# A helical minibinder against a Pseudomonadota DNA-binding protein

The starting design was an 83-residue minibinder with three helices, the first two of which lay against the target, a DNA-binding protein from Pseudomonadota.

Target sequence: MQTDYALRALIYLGVRTEGLCSIRQIAQAYGVSEGHMIKVIHRLGMGGFIETVRGRNGGVRLGRAPETILIGAVVRYMEEDLSLLACMEPDGASKAELCALMPACRLRGVLSQAMGAMLGVLDQYTLADVITPHERRRLTEEAG

Starting design: GSSSSRIARALARFFERFFERFFPHGNENLFEILAKAALAALRVVARHFGFDYARFTRDFERFLRRRFRHNRFFDRFRRRFRG

None of these binders was made or tested, so every structure and binding effect is a prediction.

In binder helix 1, Phe14, Phe15 and Phe18 covered a hydrophobic target surface that included Leu84, Met115 and Met118, while Arg9 and Arg21 formed salt bridges with target Glu97 and Glu79. Binder helix 2 followed the target helix from Val110 to Leu122, facing it with the small side chains of Ala37, Ala40, Ala41 and Val44.

Each mutant carried a few swaps in the binder and was compared with the working design, the best one up to that point.

## Helix 2 and the edges of the interface

The Lys36Arg, Arg67Glu mutant was predicted to bind the target worse than the starting design. Binder Arg36 kept the lysine's hydrogen bond to target Tyr125, and position 67 in helix 3 made no lasting contact before or after. Binder Arg9 lost its salt bridge, but the local contacts did not explain why.

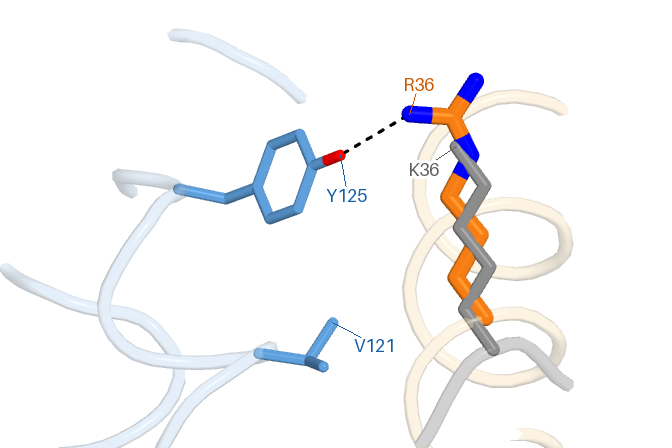
Lys36Arg beside target Val121 and Tyr125, with the old side chain gray, the new one orange and target residues blue. Throughout, dashed lines are the polar contacts of just the one model drawn; the text goes by what most predictions agree on, which may be fewer bonds.

With Arg21Ile and His48Phe, the binder was expected to underperform the working design. Binder Ile21 rested against target Thr3 but could not replace the salt bridge to Glu79. The phenylalanine at 48 stayed on target Val110 and reached Arg106, an addition that apparently did not offset losses along helix 1.

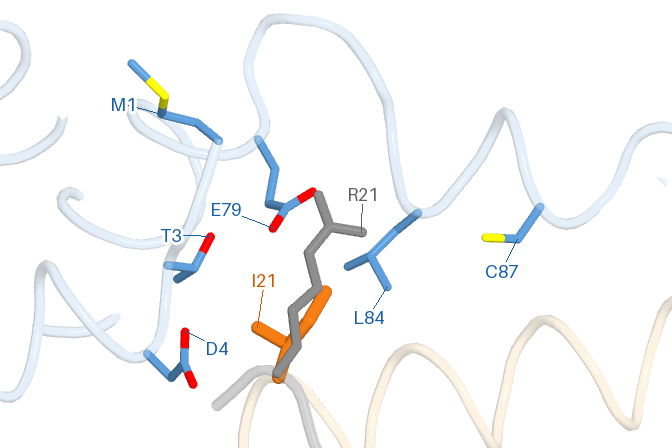
Arg21Ile near target Thr3, Asp4 and Glu79.

Following His25Gln, Ala37Tyr and His48Trp, modelled binding was far worse, and the binder could not be placed reliably. The histidines had touched target Arg8 and Val110. Binder Ala37 had fitted against target Met118, Val121 and Leu122, where a tyrosine ring plausibly lacked room, although the other swaps may have contributed.

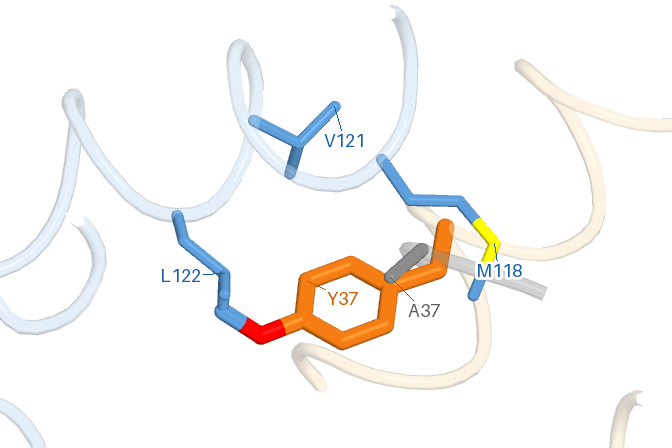
Ala37Tyr with target Met118, Val121 and Leu122.

## Helix 1 and the adjoining loop

The Ser3Gly, Leu11Ile mutant was predicted to bind less well. Binder Ser3 had grazed target Leu101, and binder Leu11 had grazed target Leu84, Met88 and Leu111; neither replacement held a contact. Glycine and the beta-branched isoleucine favor helices less than the residues they replaced, which may have loosened the start of helix 1.

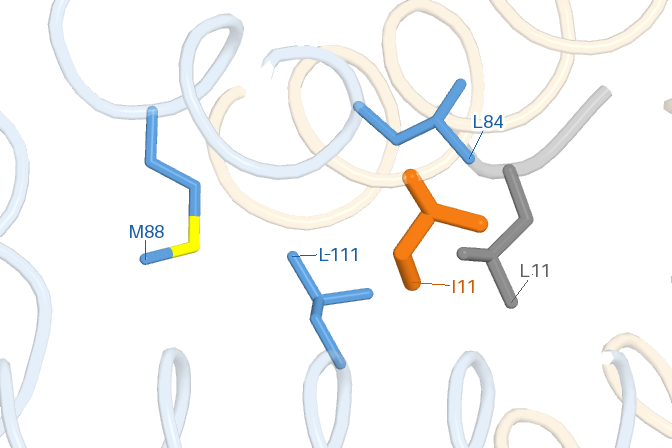
Leu11Ile near target Leu84, Met88 and Leu111.

With Arg21Lys, Pro24Gly and Lys36Arg, the binder performed like the working design in the prediction. Binder Lys21 gave up the salt bridge to target Glu79 and lay against Asp4. The glycine lost the proline's faint contacts, and binder Arg36 again bonded to target Tyr125. That salt bridge therefore seemed dispensable here.

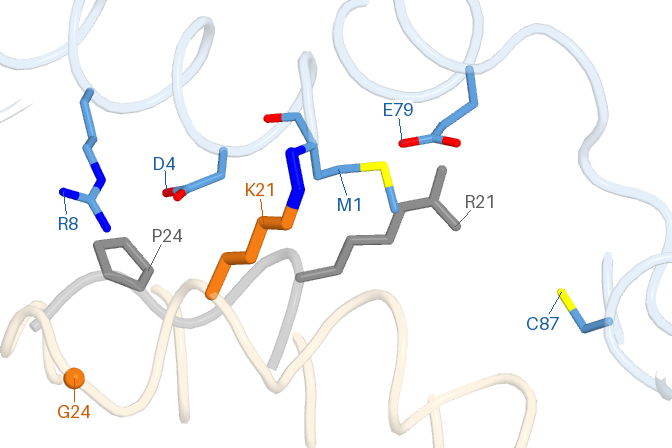
Arg21Lys and Pro24Gly near target Asp4, Arg8 and Glu79.

After Arg13Lys, Phe14Asp and Arg17Glu, the target was expected to be bound about as well as before. Positions 13 and 17 lost only glancing contacts. Binder Asp14 traded the ring's hydrophobic contacts with target Cys87, Met88 and Met115 for hydrogen bonds to the backbone of Leu85 and Ala86. These bonds may have compensated, suggesting that the ring was not essential.

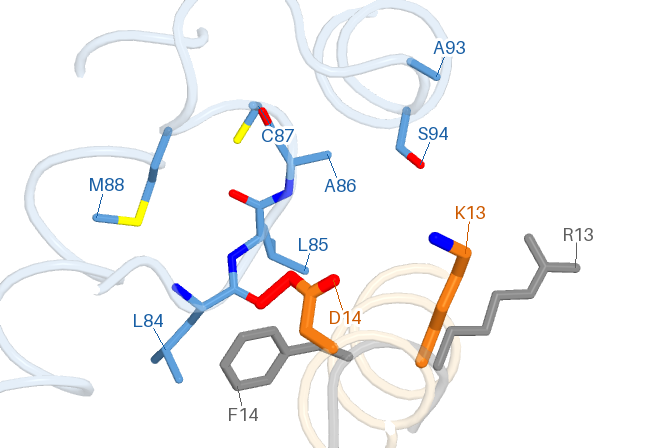
Phe14Asp and Arg13Lys with target Leu84, Leu85, Ala86 and Met88.

The Phe14Leu, Asn27Met, His48Glu mutant was predicted to bind better and became the working design. In a shifted pose, binder Leu14 nestled among target Leu85, Leu111, Met115 and Met118, and binder Phe18 gained Met115 and Leu122. Binder Met27 exchanged a hydrogen bond to the target Val130 backbone for contact with Arg8. Binder Glu48 stayed on target Val110 and added a salt bridge and a backbone hydrogen bond with Arg106. Closer hydrophobic fit and charge pairing were both plausible causes, but no swap was isolated.

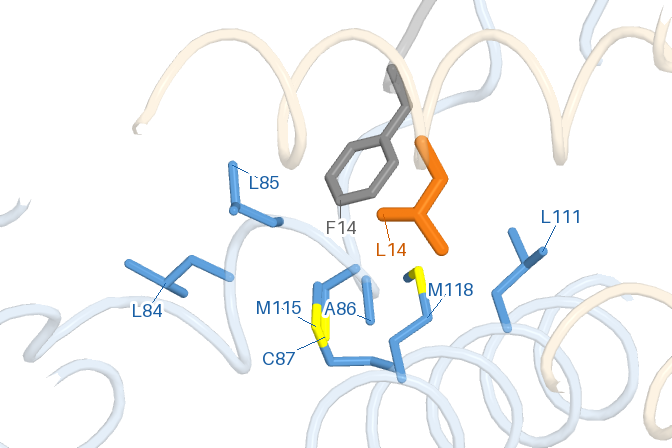
Phe14Leu among target Leu85, Leu111, Met115 and Met118.

## The binding faces of helices 1 and 2

With Phe18Leu, Ala41Pro and Val45Ile, the binder was predicted to fall far short of the working design. Binder Leu18 kept target Met118 but no longer reached Met115 or Leu122, and binder Ile45 moved from target Val110 to Ala114 as the pose shifted. The proline kept the alanine's contacts but, lacking a backbone NH, could have distorted helix 2.

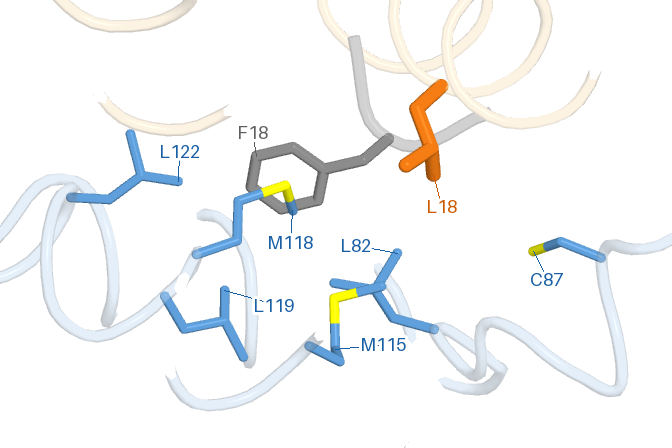
Phe18Leu near target Met115, Met118 and Leu122.

Following Leu14Phe, Glu16Lys and Glu48Val, computed binding weakened. The pose moved, and binder Phe14 left target Leu85, Met115 and Met118 for a patch around Met88, Pro90 and Leu98. Binder Val48 could not pair with target Arg106 and merely brushed it, while position 16 stayed out of contact. Reversing the earlier hydrophobic fit or losing the charge pair could each have mattered.

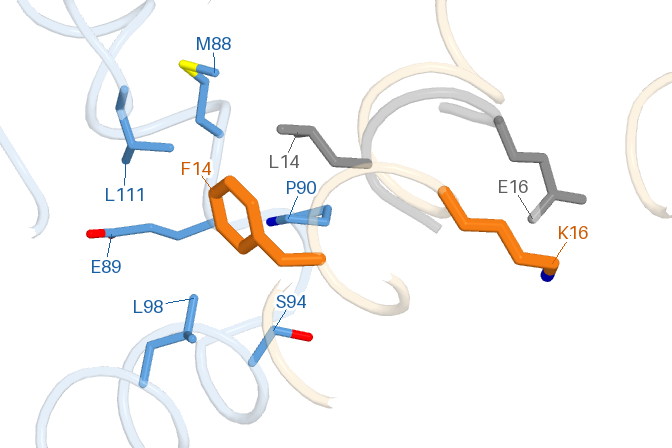
Leu14Phe and Glu16Lys near target Met88, Pro90 and Leu98, with the old binder laid onto the new pose.

The Ala37Tyr, Glu48Tyr mutant was predicted to bind far worse, with no dependable placement on the target. It removed both the small side chain facing target Met118 and Val121 and the charge facing Arg106. As before, tyrosine at 37 came with a large aromatic at 48, so crowding could not be assigned to either site alone.

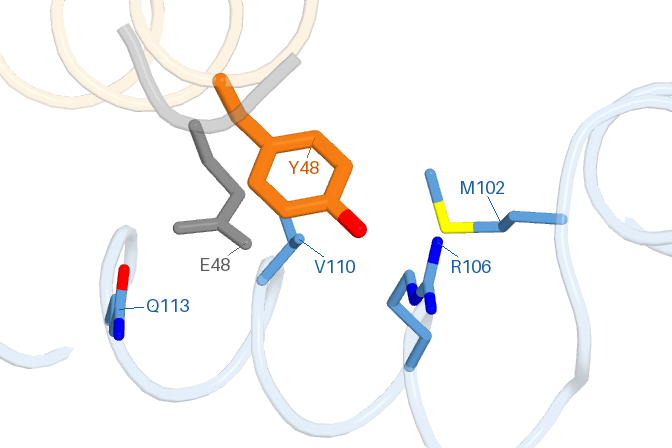
Glu48Tyr near target Arg106, Val110 and Gln113.

With Ala10Gly, Leu14Met and Asn29Ile, the binder was expected to trail the working design. Binder Met14 lay against target Leu84, Cys87 and Met88, away from the leucine's pocket. Binder Ile29 touched target Ile11 and Glu135 but lost the hydrogen bond to the Val130 backbone. Position 10 remained peripheral, though glycine may have softened helix 1.

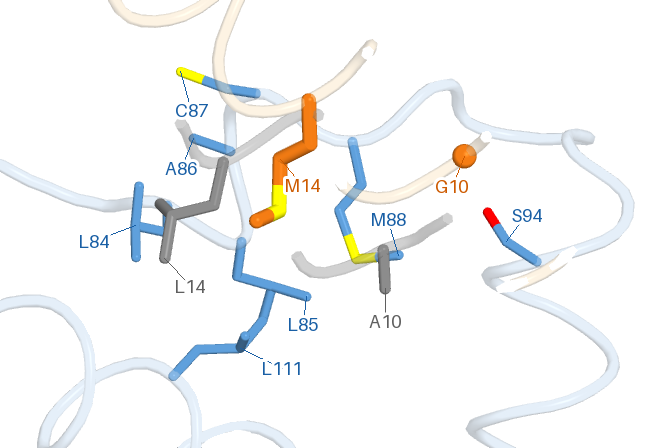
Leu14Met and Ala10Gly near target Leu84, Cys87, Met88 and Ser94.

After Lys36Ile and Ala41Ile, predicted binding was far poorer. Binder Ile36 touched target Val121 but could not hydrogen-bond to Tyr125. Binder Ile41 faced target Ala114 and Met118 as the alanine had, and its bulk may have wedged the helices apart; consistent with this, binder Leu14 lost target Leu85 and Met118.

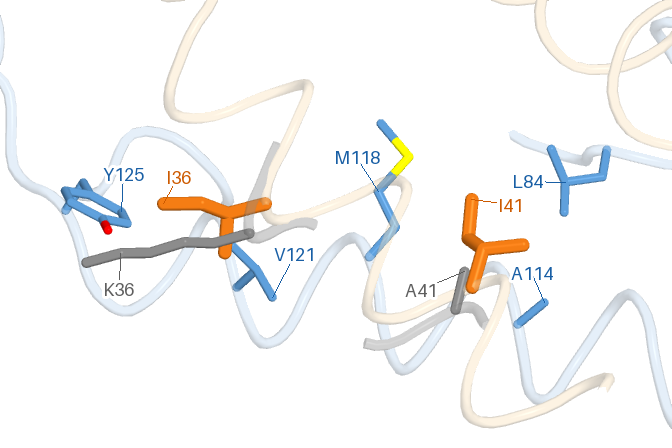
Ala41Ile and Lys36Ile with target Ala114, Met118, Val121 and Tyr125.

## Around the turn and the hydrophobic center

The Phe22Leu, Leu30Phe mutant was predicted to bind better, and both swaps were carried forward. At the end of helix 1, binder Leu22 kept target Thr3 and Val75, released Leu7 and gained Glu79. From helix 2, binder Phe30 kept target Val130 and added Leu7 and Ile71. Moving the ring across the turn apparently filled this hydrophobic corner more completely.

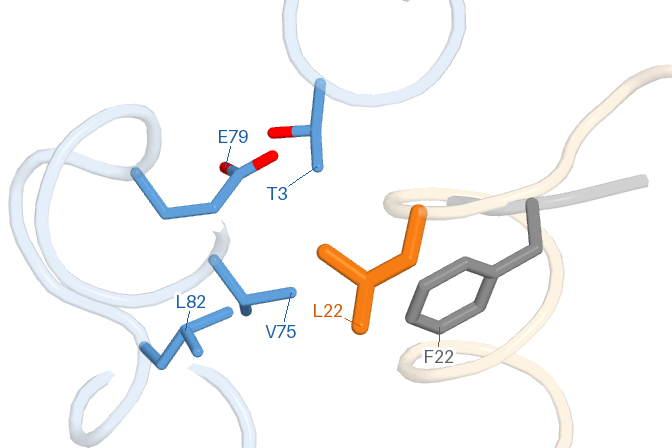
Phe22Leu near target Thr3, Val75 and Glu79, with the old binder laid onto the new pose.

With Leu11Ala, Phe15Met and Thr57Val, the binder was expected to do far worse than the working design. Binder Ala11 lost the leucine's light contacts, binder Met15 moved from target Met118 to Leu84, and position 57 stayed clear of the target. Binder Leu14 also lost much of its pocket, suggesting that its larger neighbors had helped seat it.

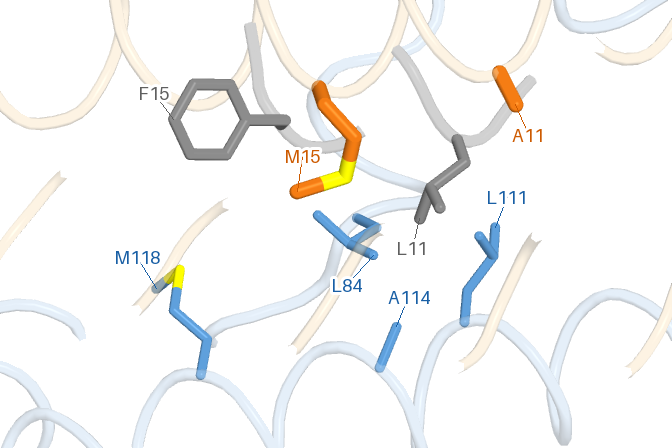
Phe15Met and Leu11Ala near target Leu84, Leu111 and Met118.

Following Leu22Phe and Asn29Ser, the target was predicted to be bound less well. Binder Ser29 preserved the hydrogen bond to the target Val130 backbone. Binder Phe22 gained a backbone bond with target Asp4 but lost Val75, and the shifted pose drew binder Leu14 off target Leu85, Leu111 and Met115. Rings at both 22 and 30 may have crowded the corner.

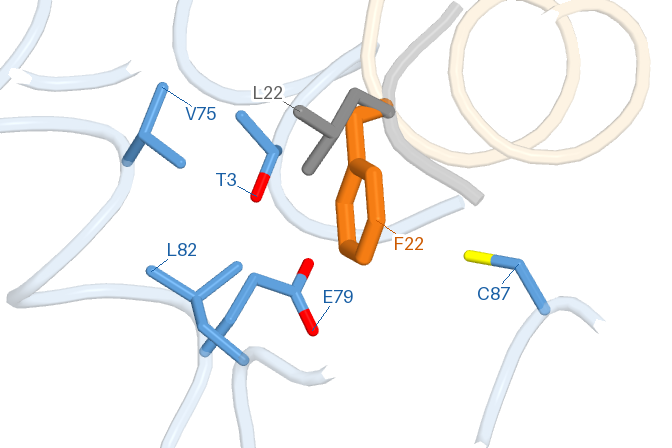
Leu22Phe with target Thr3, Val75, Glu79 and Leu82.

The Glu16Arg, Leu22Phe mutant was also computed to bind worse. Position 16 stayed off the target, and binder Phe22 touched target Thr3, Val75 and Glu79 just as the leucine had. Binder Leu14 and Arg17 nevertheless lost target Leu85, so any cost of the ring seemed indirect.

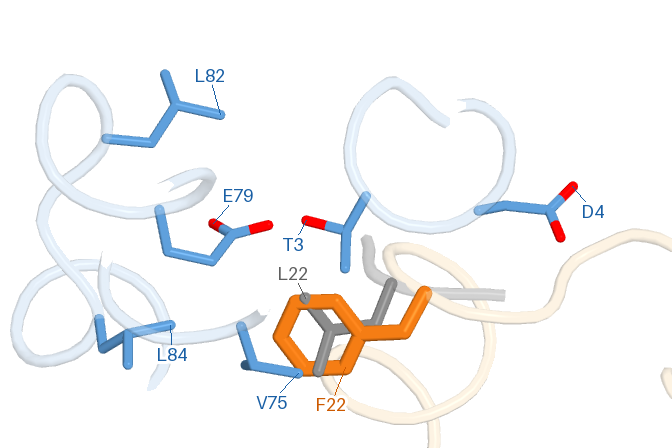
Leu22Phe near target Thr3, Asp4, Val75 and Glu79.

With Gly1Ser, His25Gly and Arg55Glu, the binder roughly matched the working design in predicted binding and was not adopted. Positions 1 and 55 made no lasting target contact. Binder His25 had touched target Met1 and hydrogen-bonded to Asp4, whereas the glycine only skimmed Arg8, so these loop contacts probably contributed little.

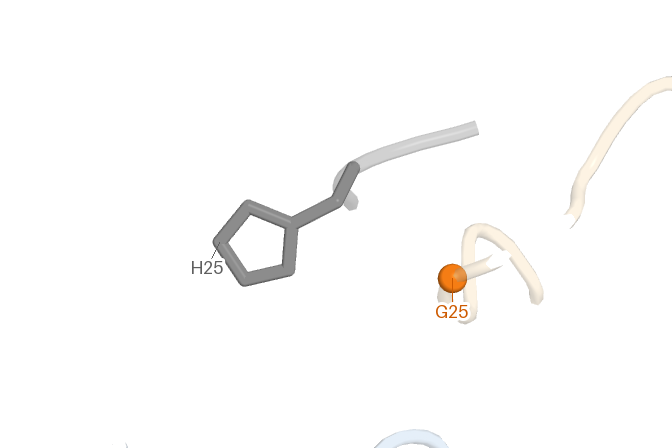
His25Gly, with the old binder laid onto the new pose and no target residue close enough to draw.

After Leu22Phe and Lys36Arg, modelled binding declined. Binder Arg36 kept target Tyr125 and added a hydrogen bond to Gln124. Binder Phe22 left target Thr3 and Val75, reaching Leu82 and the Asp4 backbone, while binder Leu14 again slipped from its pocket. Phenylalanine at 22 had now fared worse with three different companion swaps, making it the likely common cause.

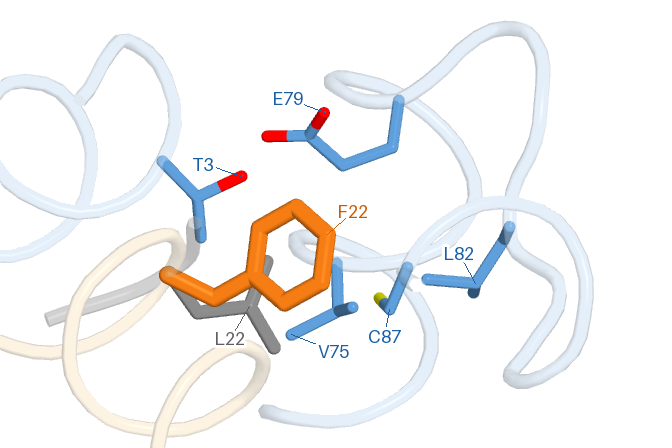
Leu22Phe among target Thr3, Val75, Glu79 and Leu82.

The Phe18Tyr, Phe30Leu, Glu48Leu mutant was predicted to bind far worse. In a shifted pose, binder Tyr18 left target Met115, Met118 and Leu122 for Ala86, perhaps because its hydroxyl was ill suited to that nonpolar site. Binder Leu30 lost target Ile71, and binder Leu48 kept the backbone bond with target Arg106 but not the salt bridge. Any of these could have contributed.

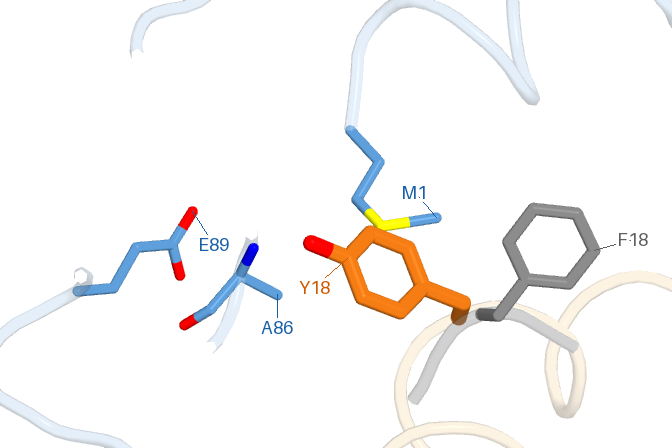
Phe18Tyr near target Met1, Ala86 and Glu89, with the old binder laid onto the new pose.

## What the target wants from a binder

The best design overall carried Phe14Leu, Phe22Leu, Asn27Met, Leu30Phe and His48Glu. It had a confidently modelled interface and was predicted to bind better than the starting design.

Final design: GSSSSRIARALARLFERFFERLFPHGMENFFEILAKAALAALRVVAREFGFDYARFTRDFERFLRRRFRHNRFFDRFRRRFRG

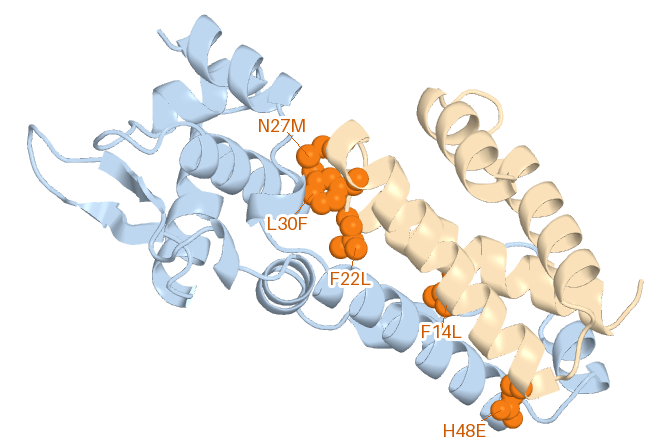
The final complex, with the target pale blue, the binder pale orange and side chains that differ from the start as orange spheres.

The predictions favored a hydrophobic center in which binder Leu14, Phe15 and Phe18 together covered target Leu85, Leu111, Met115, Met118 and Leu122. At the turn, they favored binder Leu22 against target Val75 and binder Phe30 against target Leu7, Ile71 and Val130, with binder Met27 alongside. Along helix 2, they favored alanines at 37 and 41, with polar anchors on either side: binder Lys36 for target Tyr125 and binder Glu48 for target Arg106.

They disfavored bulk at 37 or 41, proline within helix 2, rings at both 22 and 30, nonpolar or aromatic replacements at 48, and loss of the phenylalanines at 15 or 18. Because the swaps always came in groups, these preferences remained inferences rather than effects of single residues.